# Designing a binder for a Ricin B lectin domain-containing protein from Boletus

Target, Ricin B lectin domain-containing protein (Boletus): MPPFVPDGLYKIRNVEFSRDVAGVNEASRGPGPILGFIDRPGKINALWRIKNVGGGGNEIIIESFSAPGNFASAAQFSNARLFGTPNQTVWTVVKEDSGYYLQSPNAEFVWQLTRDGDLAQIVLIPFTGEDNTQWTFDRVGK

Starting design: MRRRRRRRRMRELREEYDELDELAQKLLEKLEEADLDDEAQQAVLRRLEALARELSRIEQEMEEAEEEERREEEEED

A model of the two together, with the target as the first chain:
């Protein structure tokens, strides 16, 4: 099945807050928080290497480009925060009208950007349908 | 003596990191704004991947130097 997000290098942009992208905090080494940042040219902390796993075309691992070996991961509970860790957490990409949800492995939660602006928290919440829980993938290169 | 040598080493690592990070930012800007053919894009991507690995190596060296400093501070007591 063709993947929703082909393997490659991406920025992960919020639909509601469309100037913001997900990134690792610049001061992080190892397990660092994943937050929203205003998209700026040349910021490598907002680059993600996405690889599809399984055969369904909807399951991905999301590795930080600026901190190789660290993957987007979170404890699977409401309002959990996202961190870069060596745990290769598998996220499910769910297509919607405006963008995609990034759904947790237990299928209970999705990524939400909580506000506009730098250092905005990204948390796991139950699906709400709001645009701040939807994301687009801006391919870099190609 | 060791503190001075370590501070010099740390300064050198930070300088190297900043230089490579600036180069990576410029290469990324090229990918984001330039109209490159497929071969040129792949060459830039390969260069960016090499820079990311080097930046990670330098970061690890800085962390090791910071850990050694903490151990030496504990030994001064």

The structures and the outcomes below are all computed by prediction, not measured, so whether any of these designs really binds is unknown.

## 1. Glu49Thr

Starting from the design above, Glu49 in helix 2 becomes threonine. What does this single mutation do?

Prediction: the design ranks about the same, so the starting design remains the best so far. Glu49 forms a salt bridge with the target's Arg49 and lies against its Phe65. Thr49 has no charge to pair with Arg49, and its placement is not predicted clearly. Other contacts probably make up for the missing salt bridge.

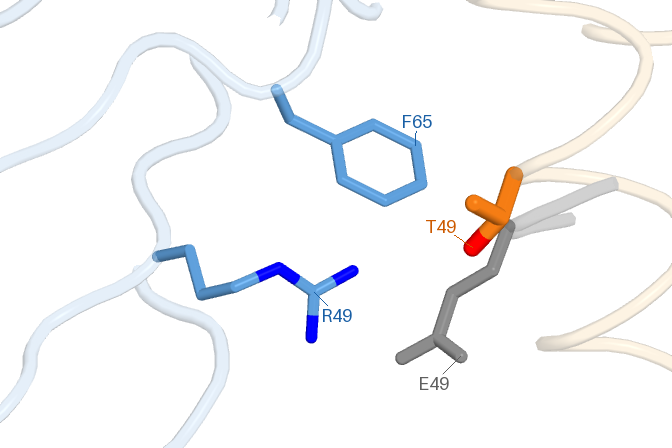
Close-up of Glu49Thr, with the old side chain in gray, the new one in orange and the target's Arg49 and Phe65 in blue. Dashes in these pictures mark polar contacts in a single prediction; a bond that most other predictions lack is treated as absent in the text.

## 2. Ala24Arg + Gln25Thr + Ala52Leu

Two neighbors in helix 1 and one residue in helix 2 change together. Does predicted affinity rise or fall?

Prediction: it falls, and the mutations are dropped. Before, Ala24 sits at the edge of the target's Ile44, Gln25 packs against Gly42, and Ala52 touches Phe65. None of the three replacements settles into a clear position. Arginine's charge may suit the nonpolar Ile44 poorly, but the three effects cannot be separated.

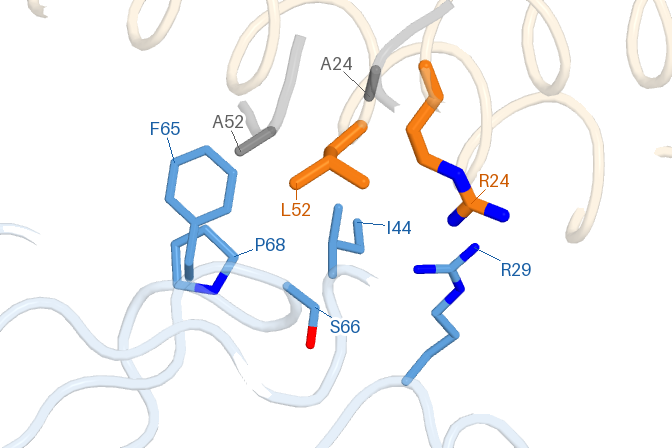
Close-up of Ala24Arg and Ala52Leu near the target's Arg29, Ile44, Phe65, Ser66 and Pro68.

## 3. Leu28Met + Gln41Leu + Leu48Phe

One mutation falls in helix 1 and two in helix 2. How does the new design compare?

Prediction: it ranks worse, and the starting design stays the best so far. Leu28 nestles against the target's Gly42, Ile44 and Leu47, while Leu48 covers Phe65. Gln41 lies on Gly141 and Lys142 and hydrogen-bonds to the backbone of Lys142. All three sets of contacts lose definition. Leucine at 41 cannot make that side-chain hydrogen bond, which may be part of the cost.

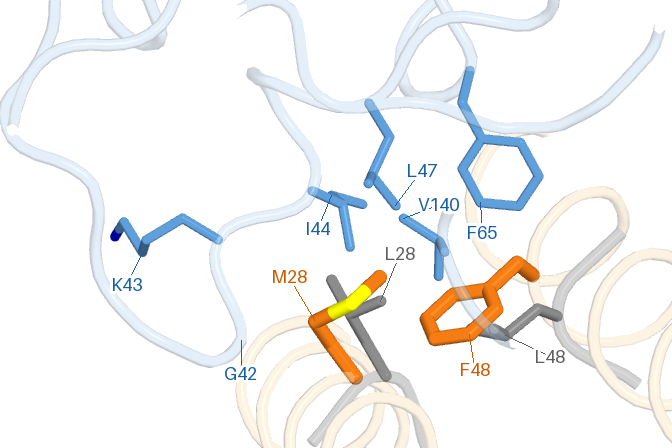
Close-up of Leu28Met and Leu48Phe near the target's Gly42, Lys43, Ile44, Leu47, Phe65 and Val140.

## 4. Asp21Lys + Glu49Asp

A helix 1 residue switches from negative to positive, and a helix 2 residue keeps its charge but gets shorter. What follows?

Prediction: binding is stronger, and this becomes the best design so far. Asp21 only grazes the target's Ile44; Lys21 packs against it and forms a salt bridge with the target's Glu26. Asp49 keeps the salt bridge with Arg49 but gives up the contact with Phe65. The new charge pair at Lys21 is a plausible source of the gain, though the mutations are not tested apart.

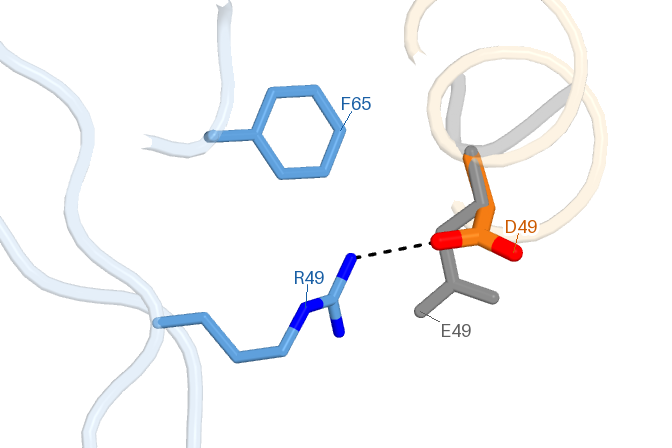
Close-up of Glu49Asp beside the target's Arg49 and Phe65.

## 5. Glu29Asp + Gln41Leu + Glu66Ile

The best design so far now takes one mutation in helix 1 and two in helix 2. Does it hold its rank?

Prediction: no, it ranks far worse and is not carried forward. Glu29 packs on the target's Pro41 and Gly42, Gln41 on Gly141 and Lys142, and Glu66 pairs with Arg29. No replacement has a clearly predicted contact. Isoleucine has no charge to offer Arg29, which likely contributes, but the blame cannot be divided.

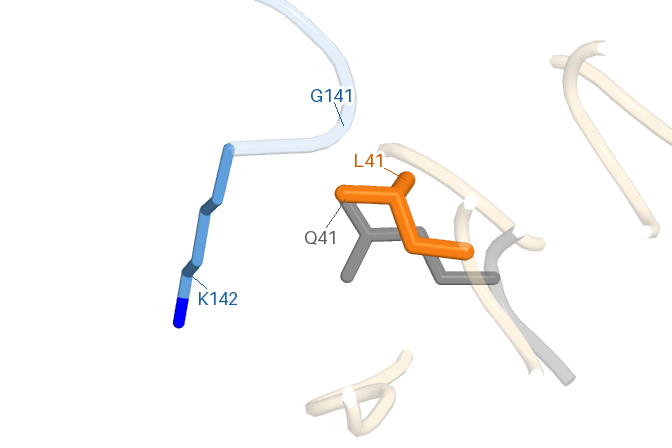
Close-up of Gln41Leu, the variant laid onto the earlier design's pose, with the target's Gly141 and Lys142.

## 6. Glu29Leu + Glu32Asn

Two glutamates in helix 1 lose their negative charge. Is that tolerated?

Prediction: binding is much weaker, and the best design so far is unchanged. Glu29 rests against the target's Pro41 and Gly42. Glu32 forms a salt bridge with Lys11 and hydrogen-bonds to the backbone of Gly42. Neither new side chain finds a clear place. Asparagine is polar but uncharged, so it cannot replace the salt bridge to Lys11, a likely part of the loss.

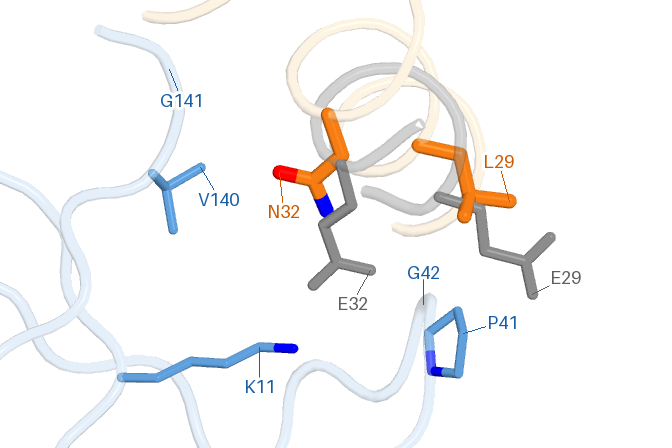
Close-up of Glu29Leu and Glu32Asn near the target's Lys11, Pro41, Gly42, Val140 and Gly141.

## 7. Gln41Glu

In helix 2, Gln41 becomes a glutamate of similar size. Does the added charge matter?

Prediction: hardly; the design ranks about the same, and glutamine is retained. Both side chains pack against the target's Gly141 and Lys142, and Glu41 also hydrogen-bonds to the backbone of Lys142. The similar size and polarity of the two residues probably explain why so little changes.

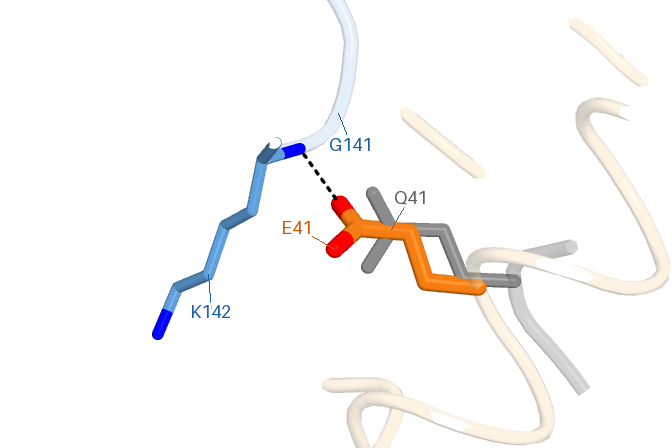
Close-up of Gln41Glu beside the target's Gly141 and Lys142.

## 8. Gln25Glu + Leu48Phe

Helix 1 gains a negative charge at 25, and helix 2 gains an aromatic ring at 48. Better or worse?

Prediction: predicted affinity decreases, so neither mutation is kept. Gln25 packs on the target's Gly42 and Ile44, and Leu48 on Phe65. Both replacements lack a clear position. Phenylalanine is bulkier than leucine and may not fit as readily against Phe65, but the contacts do not show which mutation costs more.

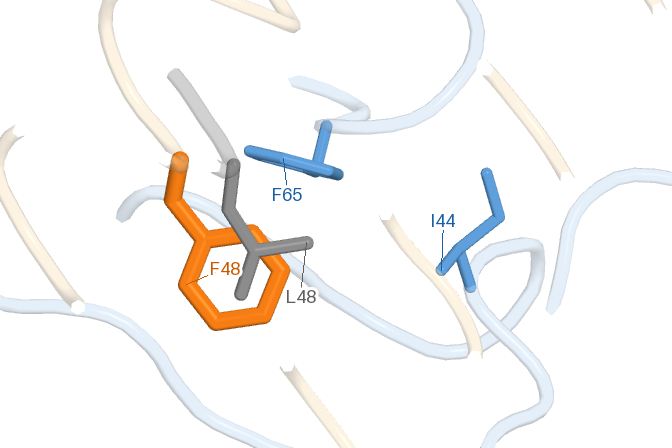
Close-up of Leu48Phe near the target's Ile44 and Phe65.

## 9. Asp49Arg + Met62Asn

Both mutations lie in helix 2, and the first reverses a charge. What is the effect?

Prediction: the design ranks worse, leaving the best design so far in place. Asp49 pairs with the target's Arg49, whereas Met62 only brushes Arg29. Neither new residue is placed clearly. An arginine at 49 would bring like charges together, a likely penalty that the uncharged threonine of the first trial avoids.

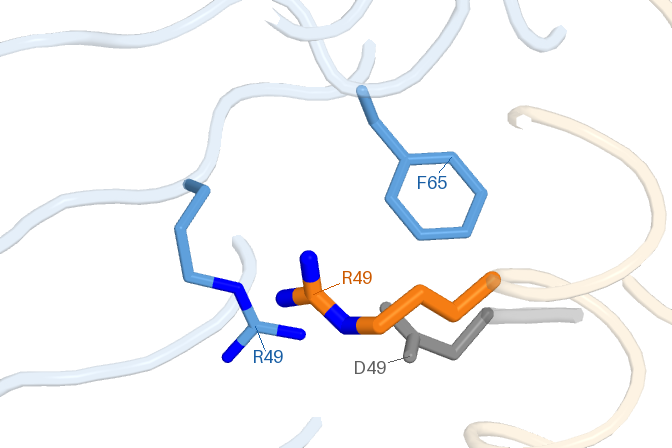
Close-up of Asp49Arg near the target's Arg49 and Phe65.

## 10. Glu33Phe + Leu48Trp

Glu33, in the loop between the helices, and Leu48, in helix 2, both become aromatic. Do the larger side chains help?

Prediction: they do not; predicted binding is far weaker, and the mutations are discarded. Glu33 has only marginal contact with the target's Pro41, while Leu48 packs on Phe65. Neither aromatic residue gains a defined contact. Tryptophan may simply be too large at 48, though its partner could share the blame.

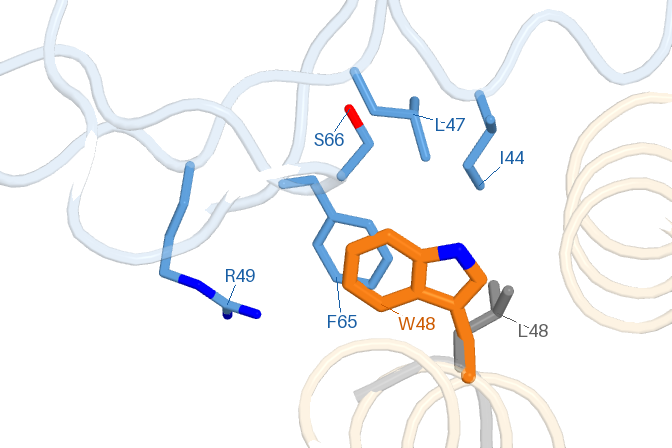
Close-up of Leu48Trp, the variant laid onto the earlier design's pose, with the target's Ile44, Leu47, Arg49, Phe65 and Ser66.

## 11. Gln25Asn + Glu59Arg

Gln25 in helix 1 is shortened, and Glu59 in helix 2 reverses its charge. Where does the design now rank?

Prediction: it ranks better and becomes the best design so far. Gln25 packs on the target's Gly42 and Ile44. Asn25 keeps the Gly42 contact and hydrogen-bonds to the backbone of both residues. Glu59 has no steady target contact, while Arg59 packs on Ala67. Elsewhere, Glu66 loses its salt bridge with Arg29. The new hydrogen bonds may outweigh that loss, but the two mutations are not separated.

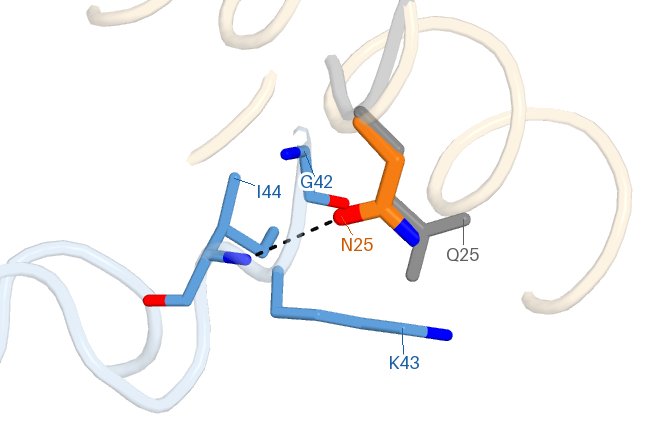
Close-up of Gln25Asn beside the target's Gly42, Lys43 and Ile44.

## 12. Leu48Lys + Glu67Asn

In helix 2, Leu48 becomes charged and Glu67 becomes neutral. Can the interface absorb this?

Prediction: it cannot; the design ranks far worse and is set aside. Leu48 packs on the target's Phe65, and Lys48 shows no clear contact in its place. Glu67 has no steady target contact before or after. A charged lysine is a poor match for a nonpolar aromatic surface, the likelier source of the loss.

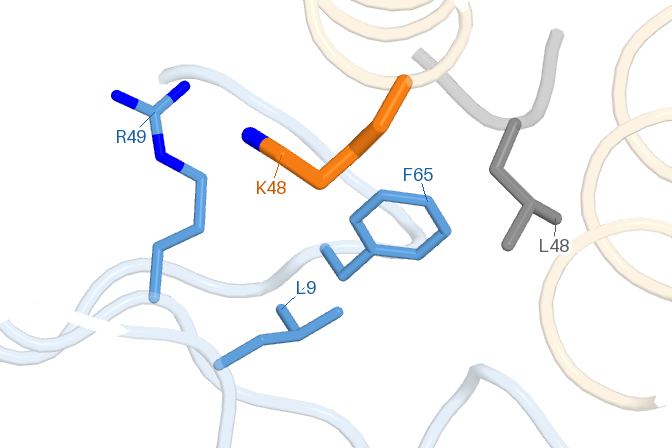
Close-up of Leu48Lys near the target's Leu9, Arg49 and Phe65.

## 13. Leu48Ser + Arg53Trp

Helix 2 gets a small polar residue at 48 and a large aromatic one at 53. Does one offset the other?

Prediction: predicted affinity falls sharply, and the best design so far stands. Ser48 keeps some contact with the target's Phe65, and Trp53 packs on Pro68, which Arg53 barely reaches. Yet in helix 1, Ala24 and Leu28 lose their packing on Ile44, and Lys21 its contact with Glu26. Serine offers less nonpolar surface than leucine, which may weaken the hold on Phe65.

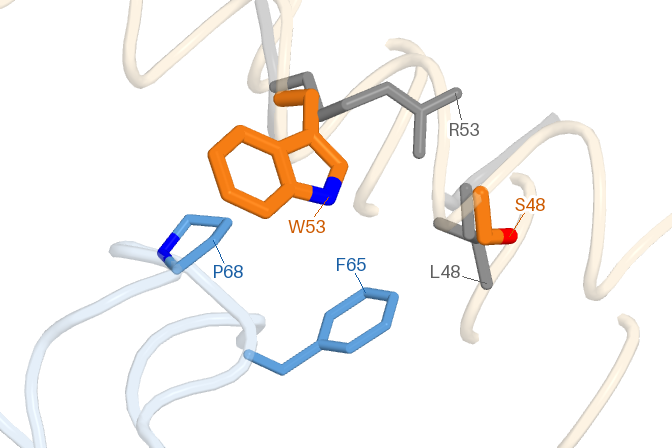
Close-up of Leu48Ser and Arg53Trp beside the target's Phe65 and Pro68.

## 14. Arg14Asp + Glu63Ile

Arg14 in helix 1 turns negative, and Glu63 in helix 2 turns nonpolar. Is there a net effect?

Prediction: there is almost none, and the pair is not carried forward. Arg14 has no steady target contact, but Asp14 forms a salt bridge with the target's Arg29, and Met62 now packs there too. Glu63's faint contacts around Arg29 disappear, as does Lys21's contact with Glu26. The gains and losses may cancel.

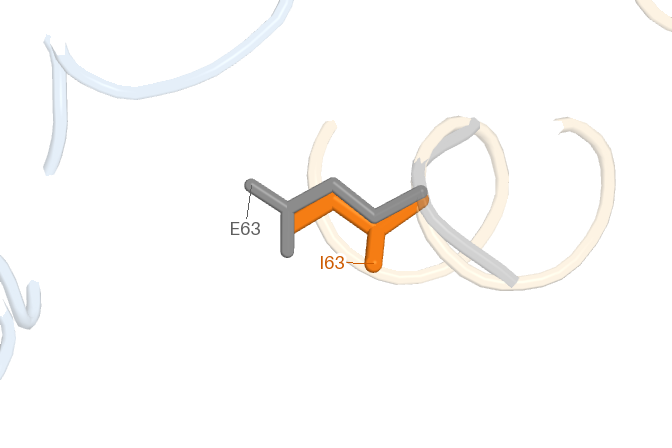
Close-up of Glu63Ile, the old binder laid onto the new pose, with no target residue close enough to be drawn.

## 15. Asn25Phe + Gln41Trp

Two polar residues, one in each helix, become large aromatics. What happens to predicted binding?

Prediction: it is far weaker, and both mutations are rejected. Asn25 packs on the target's Gly42 and hydrogen-bonds to the backbone of Gly42 and Ile44; Gln41 packs on Gly141 and Lys142. Neither aromatic settles clearly. Phenylalanine's side chain cannot form those hydrogen bonds, a probable part of the cost.

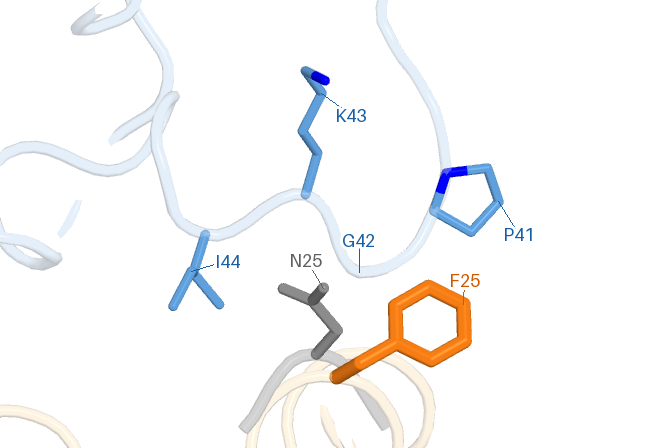
Close-up of Asn25Phe near the target's Pro41, Gly42, Lys43 and Ile44.

## 16. Arg14Asp + Leu55Ile + Ser56Gly

Arg14Asp returns, now with two neighboring mutations in helix 2. Does the new company change the result?

Prediction: yes, the design ranks better and becomes the best so far. Asp14 again pairs with the target's Arg29, and Met62 again packs on it. Ile55 packs on Pro68, where Leu55 had only a faint contact with Ile44. Residue 56 barely meets Pro68 either way, and Leu28 gains contact with Val140. Since Arg14Asp brings no gain alongside Glu63Ile, the nonpolar contact at Ile55 may help, but this is not isolated.

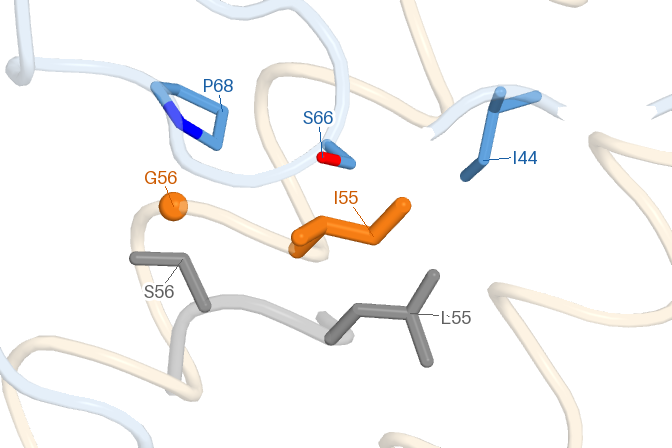
Close-up of Leu55Ile and Ser56Gly near the target's Ile44, Ser66 and Pro68.

## 17. Ala52Met

In helix 2, a small alanine becomes a long, flexible methionine. What does this mutation do by itself?

Prediction: binding is stronger, and Met52 joins the best design so far. Ala52 touches only the target's Phe65, whereas Met52 reaches Arg49, Glu63, Phe65 and Pro68. Ala24 also gains contact with Phe65. With no other mutation present, the gain belongs to methionine, probably through its larger nonpolar surface.

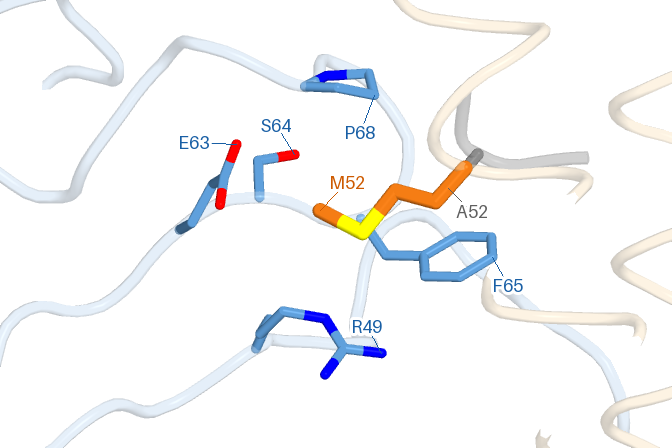
Close-up of Ala52Met near the target's Arg49, Glu63, Ser64, Phe65 and Pro68.

## 18. Leu28Val + Ile55Leu

Leu28 in helix 1 is trimmed, and position 55 in helix 2 returns to leucine. How does the design fare?

Prediction: it ranks far worse, and the best design so far is kept. Leu28 packs on the target's Gly42, Lys43, Ile44, Leu47 and Val140; Val28 retains only Gly42 and Leu47. Leu55 still packs on Pro68. Glu32 and Leu45 lose packing on Pro41 and Gly141, although Gln41 gains a hydrogen bond to the backbone of Lys142. Valine's smaller side chain probably accounts for some of the loss.

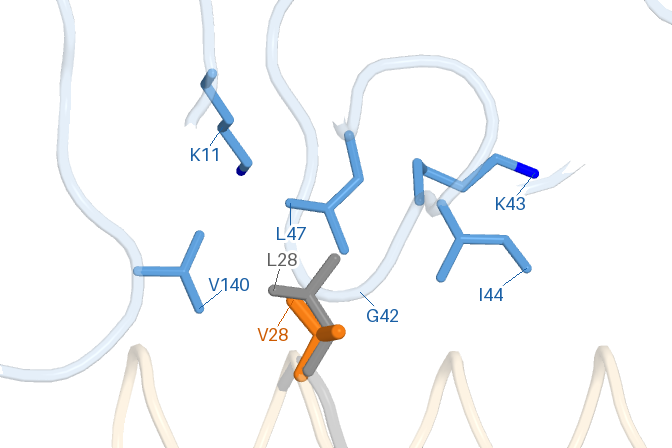
Close-up of Leu28Val near the target's Lys11, Gly42, Lys43, Ile44, Leu47 and Val140.

## The best design

The best design overall is the one that gains Ala52Met. It ranks far better than the starting design, and its predicted interface is confident.

Best design: MRRRRRRRRMRELDEEYDELKELANKLLEKLEEADLDDEAQQAVLRRLDALMREIGRIRQEMEEAEEEERREEEEED

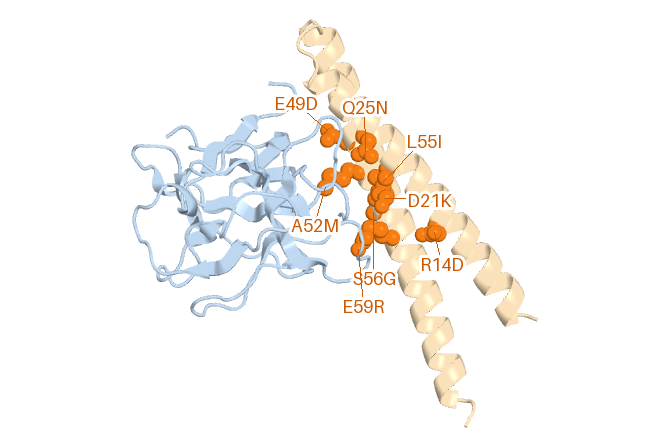
The whole complex, with the target in pale blue, the binder in pale orange and the side chains that differ from the start shown as orange spheres.

## What this target wants from a binder

The predictions favor a two-helix binder that places nonpolar side chains on the target's exposed nonpolar patches and charged ones opposite its basic residues.

In helix 1, Leu28 is central, spanning Gly42 to Leu47 and reaching Val140. Methionine and valine both appear in weaker designs there, though never alone. Position 25 seems to want a short polar side chain: asparagine is in an improved design, while threonine, glutamate and phenylalanine accompany losses. Glu32 faces Lys11 and Glu29 packs near Pro41; designs that alter them fare far worse, always with other mutations. Lys21 and Asp14 offer charge partners for Glu26 and Arg29, but neither is proven alone.

In helix 2, the predictions favor leucine at 48, against Phe65. Phenylalanine, tryptophan, lysine and serine all accompany losses, each with a partner mutation. Methionine at 52 has the clearest support, because it is tested alone; leucine there appears only in a weaker triple mutant, so size by itself is not a safe guide. At 49, aspartate suits Arg49, neutral threonine is tolerated, and arginine is best avoided. Position 41 accepts glutamine or glutamate, while leucine and tryptophan appear only in weaker designs. Isoleucine at 55 and arginine at 59 are promising but not isolated.

What to avoid, then, is like charge facing Arg49, a charged residue over Phe65, and large aromatics forced into positions 25, 41 or 48. A new contact is not enough by itself: Trp53 gains one with Pro68 in a design that ranks far worse.